Designing a nanobody against the OCT domain of Obg

The site on the OCT domain of the GTPase Obg from Mycobacterium marinum poses a mixed chemical problem. Hydrophobic side chains lie between helices and a strand, with acidic residues around them. A binder has to cover the greasy surface while leaving the carboxylates and exposed backbone with either partners or water.

The target sequence: PVPVDDSGFDVQADGHGGFVVTGARPERWIGQTNFDNDEAVGYLADRLARLGVEEELLRLGAKPGCAVTIGEMTFDWEP

The starting nanobody: EVQLVESGGGVVQPGGSLRLSCAASGFTFSRYFMYWYRQAAGIERELIASISTSGSTKYVDSVKGRFTISRDNSENTMYLQMNSLRAEDTGLYYCAKSRFPGPWRPRNGKGLDYWGQGTLVTVSS

This is the structural model for those sequences.
Amino acid sequence: PVPVDDSGFDVQADGHGGFVVTGARPERWIGQTNFDNDEAVGYLADRLARLGVEEELLRLGAKPGCAVTIGEMTFDWEP
Amino acid sequence: EVQLVESGGGVVQPGGSLRLSCAASGFTFSRYFMYWYRQAAGIERELIASISTSGSTKYVDSVKGRFTISRDNSENTMYLQMNSLRAEDTGLYYCAKSRFPGPWRPRNGKGLDYWGQGTLVTVSS
Repeated sequence: PVPVDDSGFDVQADGHGGFVVTGARPERWIGQTNFDNDEAVGYLADRLARLGVEEELLRLGAKPGCAVTIGEMTFDWEP
Repeated sequence: EVQLVESGGGVVQPGGSLRLSCAASGFTFSRYFMYWYRQAAGIERELIASISTSGSTKYVDSVKGRFTISRDNSENTMYLQMNSLRAEDTGLYYCAKSRFPGPWRPRNGKGLDYWGQGTLVTVSS
């Protein structure tokens, strides 16, 4: 049988009103993004949305303005 | 080159109405949050309304029920309908776009919203 990653990402509450996103793909995308380049950030945002990160945050009850950490980056998330 | 061009400002009496427009170009309009800011003399520029990529809106308390933000993604245009205008609404009104598409605002980045030159609204009796 082929080993499979059971998820492409995981979202966990950090205990302080924020969330941490882990997973090979979202963390790699963060590492690949030049945050001084608006088009690159646009690609990142599209990839995160298509992967389902925003949907999972909503499912877990994330509030507007909460901190979300992916890899070495922390965002204020404002749906 | 991002361009945001505000129009529709003018002089109105208290209780009057105005509709502001913001024509946008140079970016994929539908992927960005859009905002209206205003600046009165002696006061910091303040955010008064926002509209998300899906059309969800937020307002500061001082304009709730009187102002309505909307967008037309097919025309790359955002609007602000201002009703029941008061003298305190006098100021320079700017449209702005988020630096980043979608809801992600990096904390360690210096995200500056882009905005235009503004359109003047004067409410005088």

All structures and outcomes here are computed predictions, untested at the bench. Numbering runs sequentially along each chain, without an antibody scheme. Replacements are always in the nanobody, and the residues they contact belong to the target.

At the start, the nanobody's CDR3 makes most of the contacts, laying its backbone along target T74 to E78 and setting W104 between helix and strand. Each design is compared with the best so far, the working design.

1. F33->N replaces a CDR1 ring that rests against target E78. The result is a large predicted gain, and this becomes the working design. N33 hydrogen-bonds to both the backbone and side chain of E78, so an amide probably suits this polar spot better than a phenyl ring. Binder Y35 also bonds to E78, and R99 reaches target F35 and D36. In exchange, binder K58 loses its salt bridge to E78, and R31 leaves target G42.

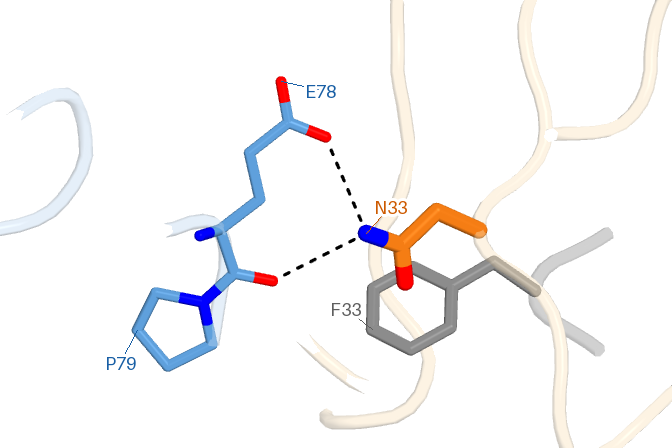
F33->N beside target E78 and P79, with the old side chain gray, the new one orange and target residues blue. Throughout, dashed lines are the polar contacts of just the one model drawn; a bond that most other predictions lack is treated as absent in the text.

2. Y35->L/R99->K/R107->K alters the hydrogen-bond partner of target E78 and the CDR3 arginines that pair with D38 and D76. Predicted affinity falls, and the replacements are dropped. Both lysines keep the salt bridges, but binder L35 has no stable contact and N33 loses the E78 side chain. Poorer hydrogen bonding around E78 is a plausible cause, though it is not isolated.

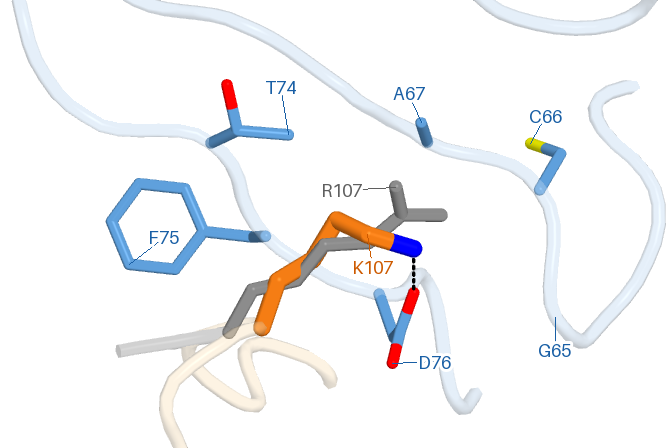
R107->K near target A67, T74, F75 and D76.

3. F100->G/W104->F/R107->P changes CDR3, where F100 covers target F35, V41, L44, A45 and F75, W104 fills a pocket including L48, V53, L57 and W77, and R107 holds T74 and D76. By the model, this is far less likely to bind, and it is discarded. No reliable binding arrangement emerges. Lost hydrophobic bulk and proline's missing backbone NH could both contribute.

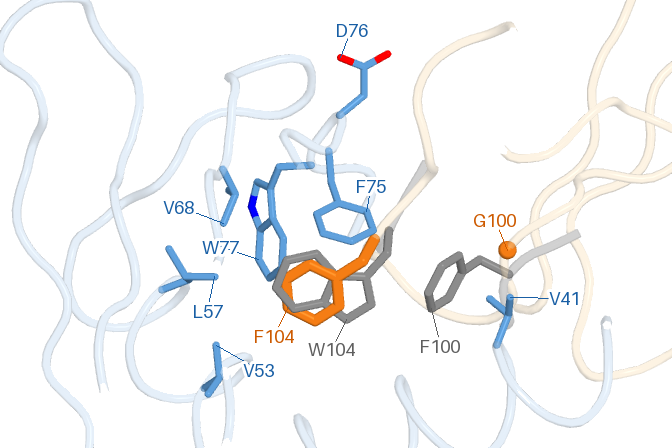
W104->F/F100->G among target V41, V53, L57, F75 and W77.

4. P106->D substitutes an acid for the CDR3 proline lying against target F75. A predicted loss follows, so proline stays. D106 finds no lasting partner, and binder F100 slips off target L44. A carboxylate is probably costly to bury beside an aromatic ring on an already acidic surface.

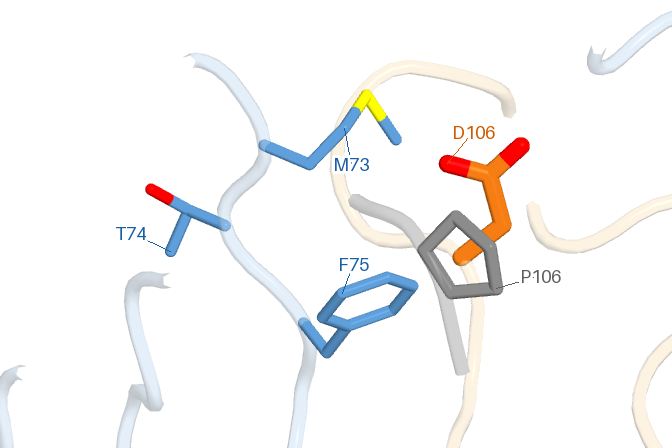
P106->D beside target M73, T74 and F75.

5. F100->I/P106->L puts branched aliphatic side chains at two positions that touch target F75. Predicted affinity rises, and both enter the working design. I100 keeps target V41, A45 and F75 but gives up F35 and L44, while L106 spans F35 and F75. The pair may fit this hydrophobic patch better together, even though binder N33 and R99 lose some hydrogen bonding. Neither can take the credit alone.

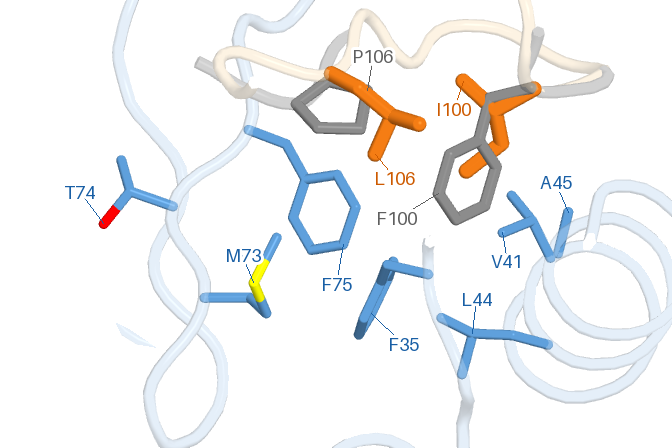
F100->I/P106->L with target F35, V41, A45 and F75.

6. Y35->L/P103->A removes the hydroxyl that bonds to target E78 and a CDR3 ring nestled against E54, W77 and P79. The predicted loss is large, and the working design stands. The model cannot place this nanobody with confidence. Proline may hold the loop in shape for its backbone bond to E78, but the missing tyrosine could matter too.

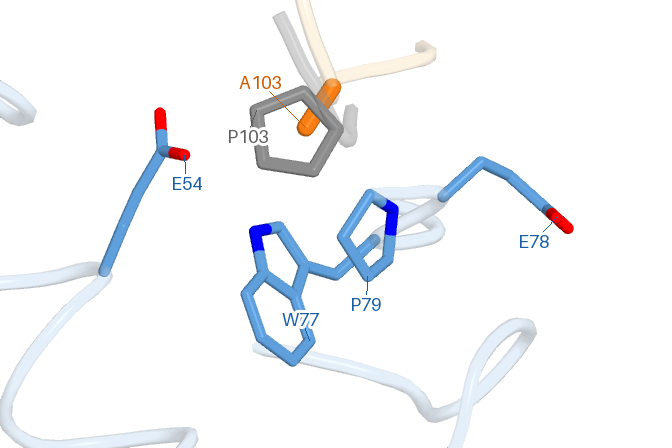
P103->A near target E54, W77, E78 and P79.

7. S54->G/S56->E/P101->N changes two CDR2 serines that graze target P79 and a CDR3 proline seated on helix residues G42 and A45. Predicted affinity falls sharply, and none is kept. Binder G54 and E56 make no persistent contact, N101 only brushes A45, and binder N33, Y35 and S52 lose hydrogen bonds to target E78 or P79. Poorer helix packing and added negative charge are both possible causes.

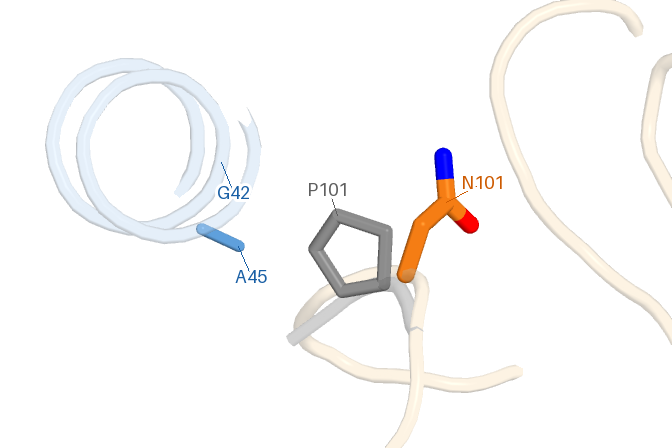
P101->N opposite target G42 and A45.

8. S52->T/S56->N/R99->H replaces a serine bonded to the target's P79 backbone, another just within reach of P79, and the arginine that engages F35 and D38. This design is more likely to bind, by the model, and becomes the working design. T52 keeps its bond and adds packing against P79, while N56 now bonds to that backbone. H99 retains the bond to target F35 and trades the D38 salt bridge for contact with V41. Closer fit at either site may explain the gain.

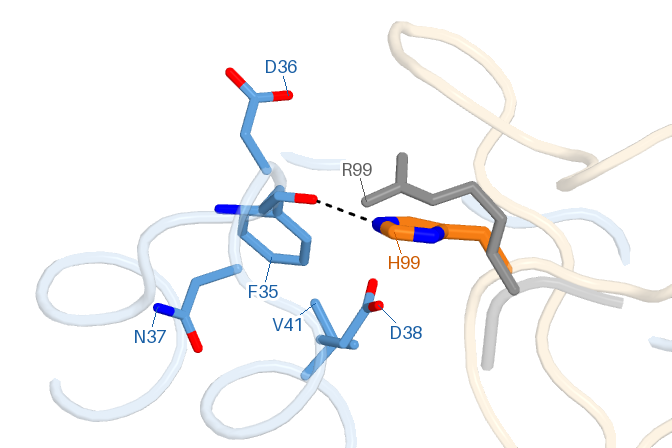
R99->H with target F35, D36, D38 and V41.

9. S54->E/I100->H/P101->V alters the serine skimming target P79, the isoleucine on F35, V41 and F75, and the proline on G42 and A45. A large predicted loss rules it out. There is no dependable pose to inspect, but a polar imidazole in a greasy patch, or a loop deprived of its proline, could be responsible.

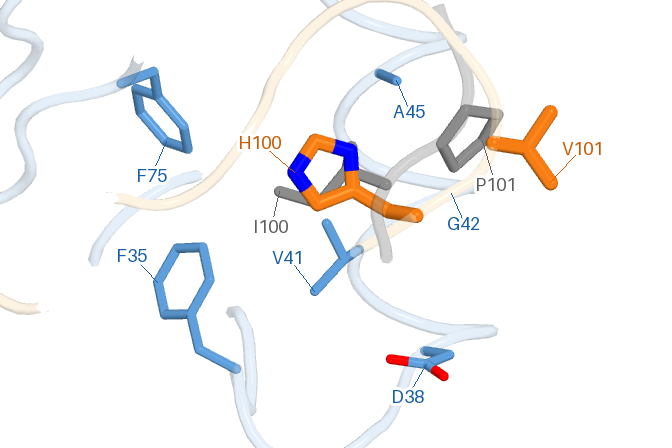
I100->H/P101->V near target F35, V41, G42, A45 and F75.

10. P101->L changes only the proline facing target G42 and A45. Predicted affinity drops steeply, so proline is retained. The model settles on no convincing complex. Since leucine is also nonpolar, the position seems to need proline's compact shape or backbone restraint where the loop approaches these small helix residues.

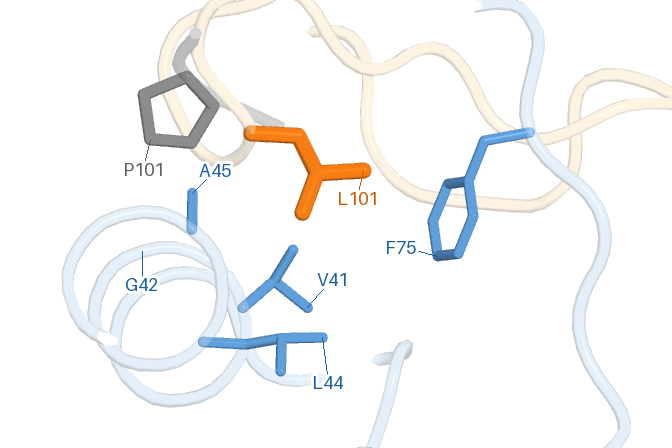
P101->L beside target V41, G42, L44 and A45.

11. W104->V/R107->T/D113->K replaces the pocket tryptophan, the arginine paired with target D76, and a CDR3 aspartate close to the like charge of target D38. The model finds binding far less likely, and the working design is unchanged. With the pose uncertain, I can only infer that any relief of repulsion is outweighed by underfilling the pocket, losing the salt bridge, or both.

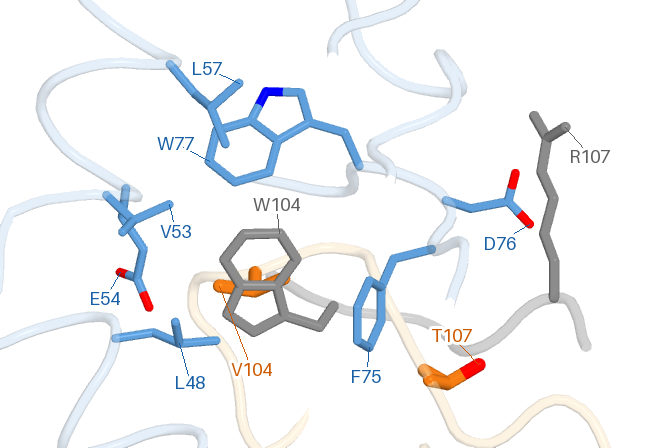
W104->V/R107->T laid onto the working design's pose, with target L48, E54, D76 and W77.

12. T52->W puts a bulky ring where threonine touches target P79 and bonds to its backbone. Predicted affinity is essentially unchanged, and T52 stays. W52 loses the hydrogen bond but spreads over target P64, E78 and P79, so broader packing may roughly repay the polar contact.

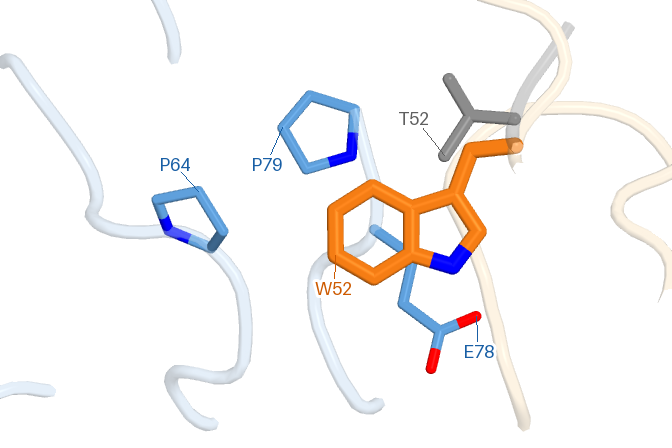
T52->W with target P64, E78 and P79.

13. S54->G/R105->T changes the serine at the fringe of target P79 and a CDR3 arginine that forms salt bridges with D76 and E78. This gives a predicted loss and is set aside. G54 still grazes P79, and T105 keeps the backbone bond to D76, but the salt bridges vanish. Lost charge pairing is the likelier explanation.

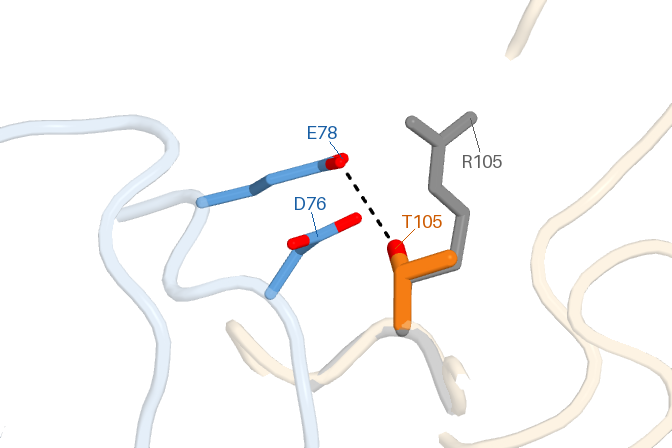
R105->T beside target D76 and E78.

14. R107->K/N108->F alters the arginine stretching across target G65, A67 and T74 to D76, and an asparagine that touches M73 and bonds to the E72 and T74 backbone. The design is about as likely to bind, by the model, and is not adopted. K107 preserves the T74 backbone bond and D76 salt bridge, while F108 simply leans on T74. The preserved contacts may be the ones that count here.

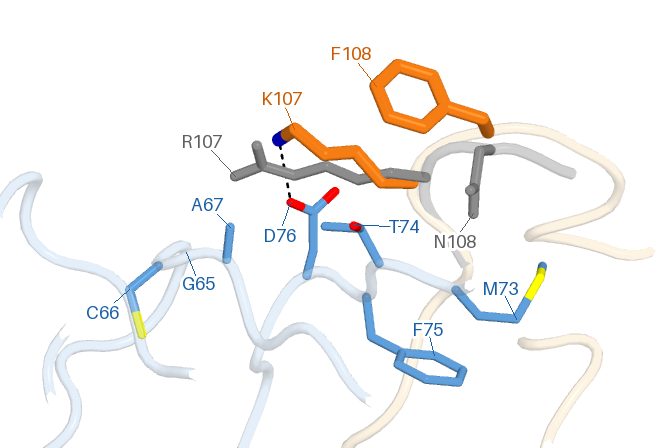
R107->K/N108->F near target A67, M73, T74 and D76.

15. N33->V/I100->L/N108->S replaces the asparagines bonded to the target backbone at E78 and at E72 and T74, plus the isoleucine covering F35, V41 and F75. Predicted affinity falls a long way, and the working design holds. V33 and S108 lack steady partners, and L100 reaches only V41. New contacts from binder K58 to target E78 and binder Y114 to target D38 apparently cannot offset the scattered losses.

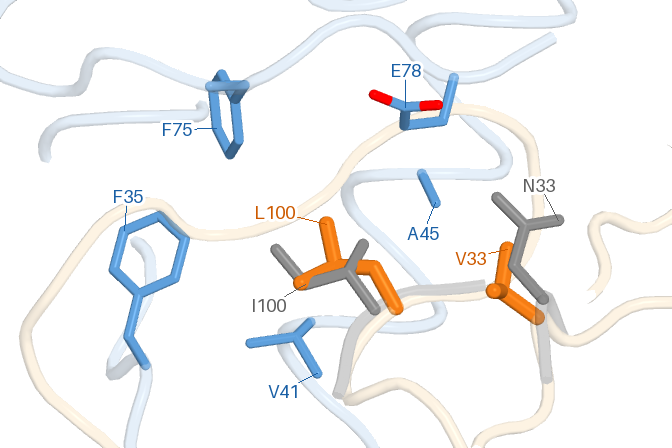
I100->L/N33->V with target F35, V41, F75 and E78.

16. P103->R/W104->F/L106->M changes the proline against target W77, the pocket tryptophan bonded to E54, and the leucine on F35, M73 and F75. The outcome is a large predicted loss, and nothing is carried forward. No trustworthy pose results. Phenylalanine lacks the indole's size and NH, and arginine may disturb the loop, but their effects cannot be separated.

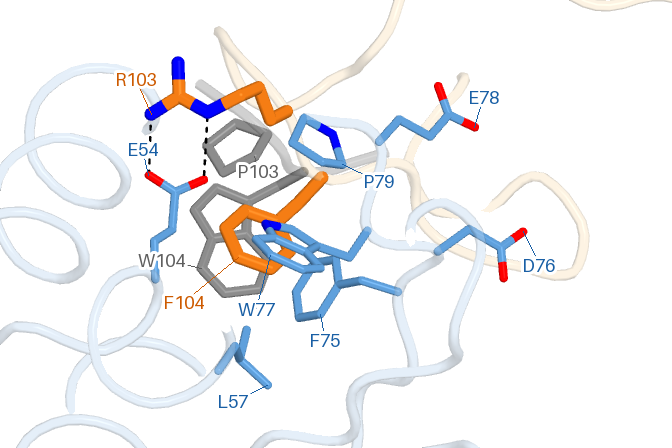
W104->F/P103->R among target E54, L57, F75, W77 and P79.

The best overall is design 8, which carries F33->N/S52->T/S56->N/R99->H/F100->I/P106->L. By the model, it is far more likely to bind than the starting nanobody, and its interface is confidently predicted.

Its sequence: EVQLVESGGGVVQPGGSLRLSCAASGFTFSRYNMYWYRQAAGIERELIASITTSGNTKYVDSVKGRFTISRDNSENTMYLQMNSLRAEDTGLYYCAKSHIPGPWRLRNGKGLDYWGQGTLVTVSS

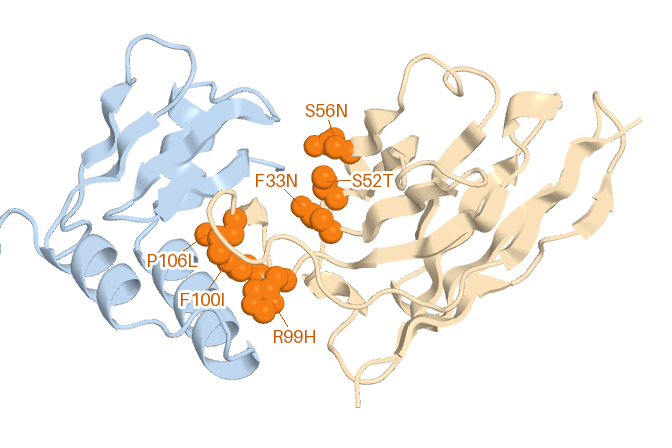
The final complex, with the target pale blue, the binder pale orange and side chains that differ from the start as orange spheres.

The predictions favor a CDR3 that pairs its backbone with the target strand through positions 103, 105 and 107 while covering the adjacent hydrophobic surface. That means tryptophan at 104 in the pocket, proline at 101 against the helix, probably proline at 103, and isoleucine with leucine at 100 and 106. Positive side chains at 105 and 107 complement target D76 and E78, with lysine apparently acceptable at 107. A salt bridge from 99 seems dispensable.

Around target E78 and P79, the predictions favor hydrogen-bond donors: most clearly binder N33, supported by Y35, T52 and N56, although 52 also tolerates tryptophan. They argue directly against leucine at 101 and aspartate at 106. Shrinking W104 or replacing Y35 or P103 also looks best avoided, though that evidence comes only from combined replacements.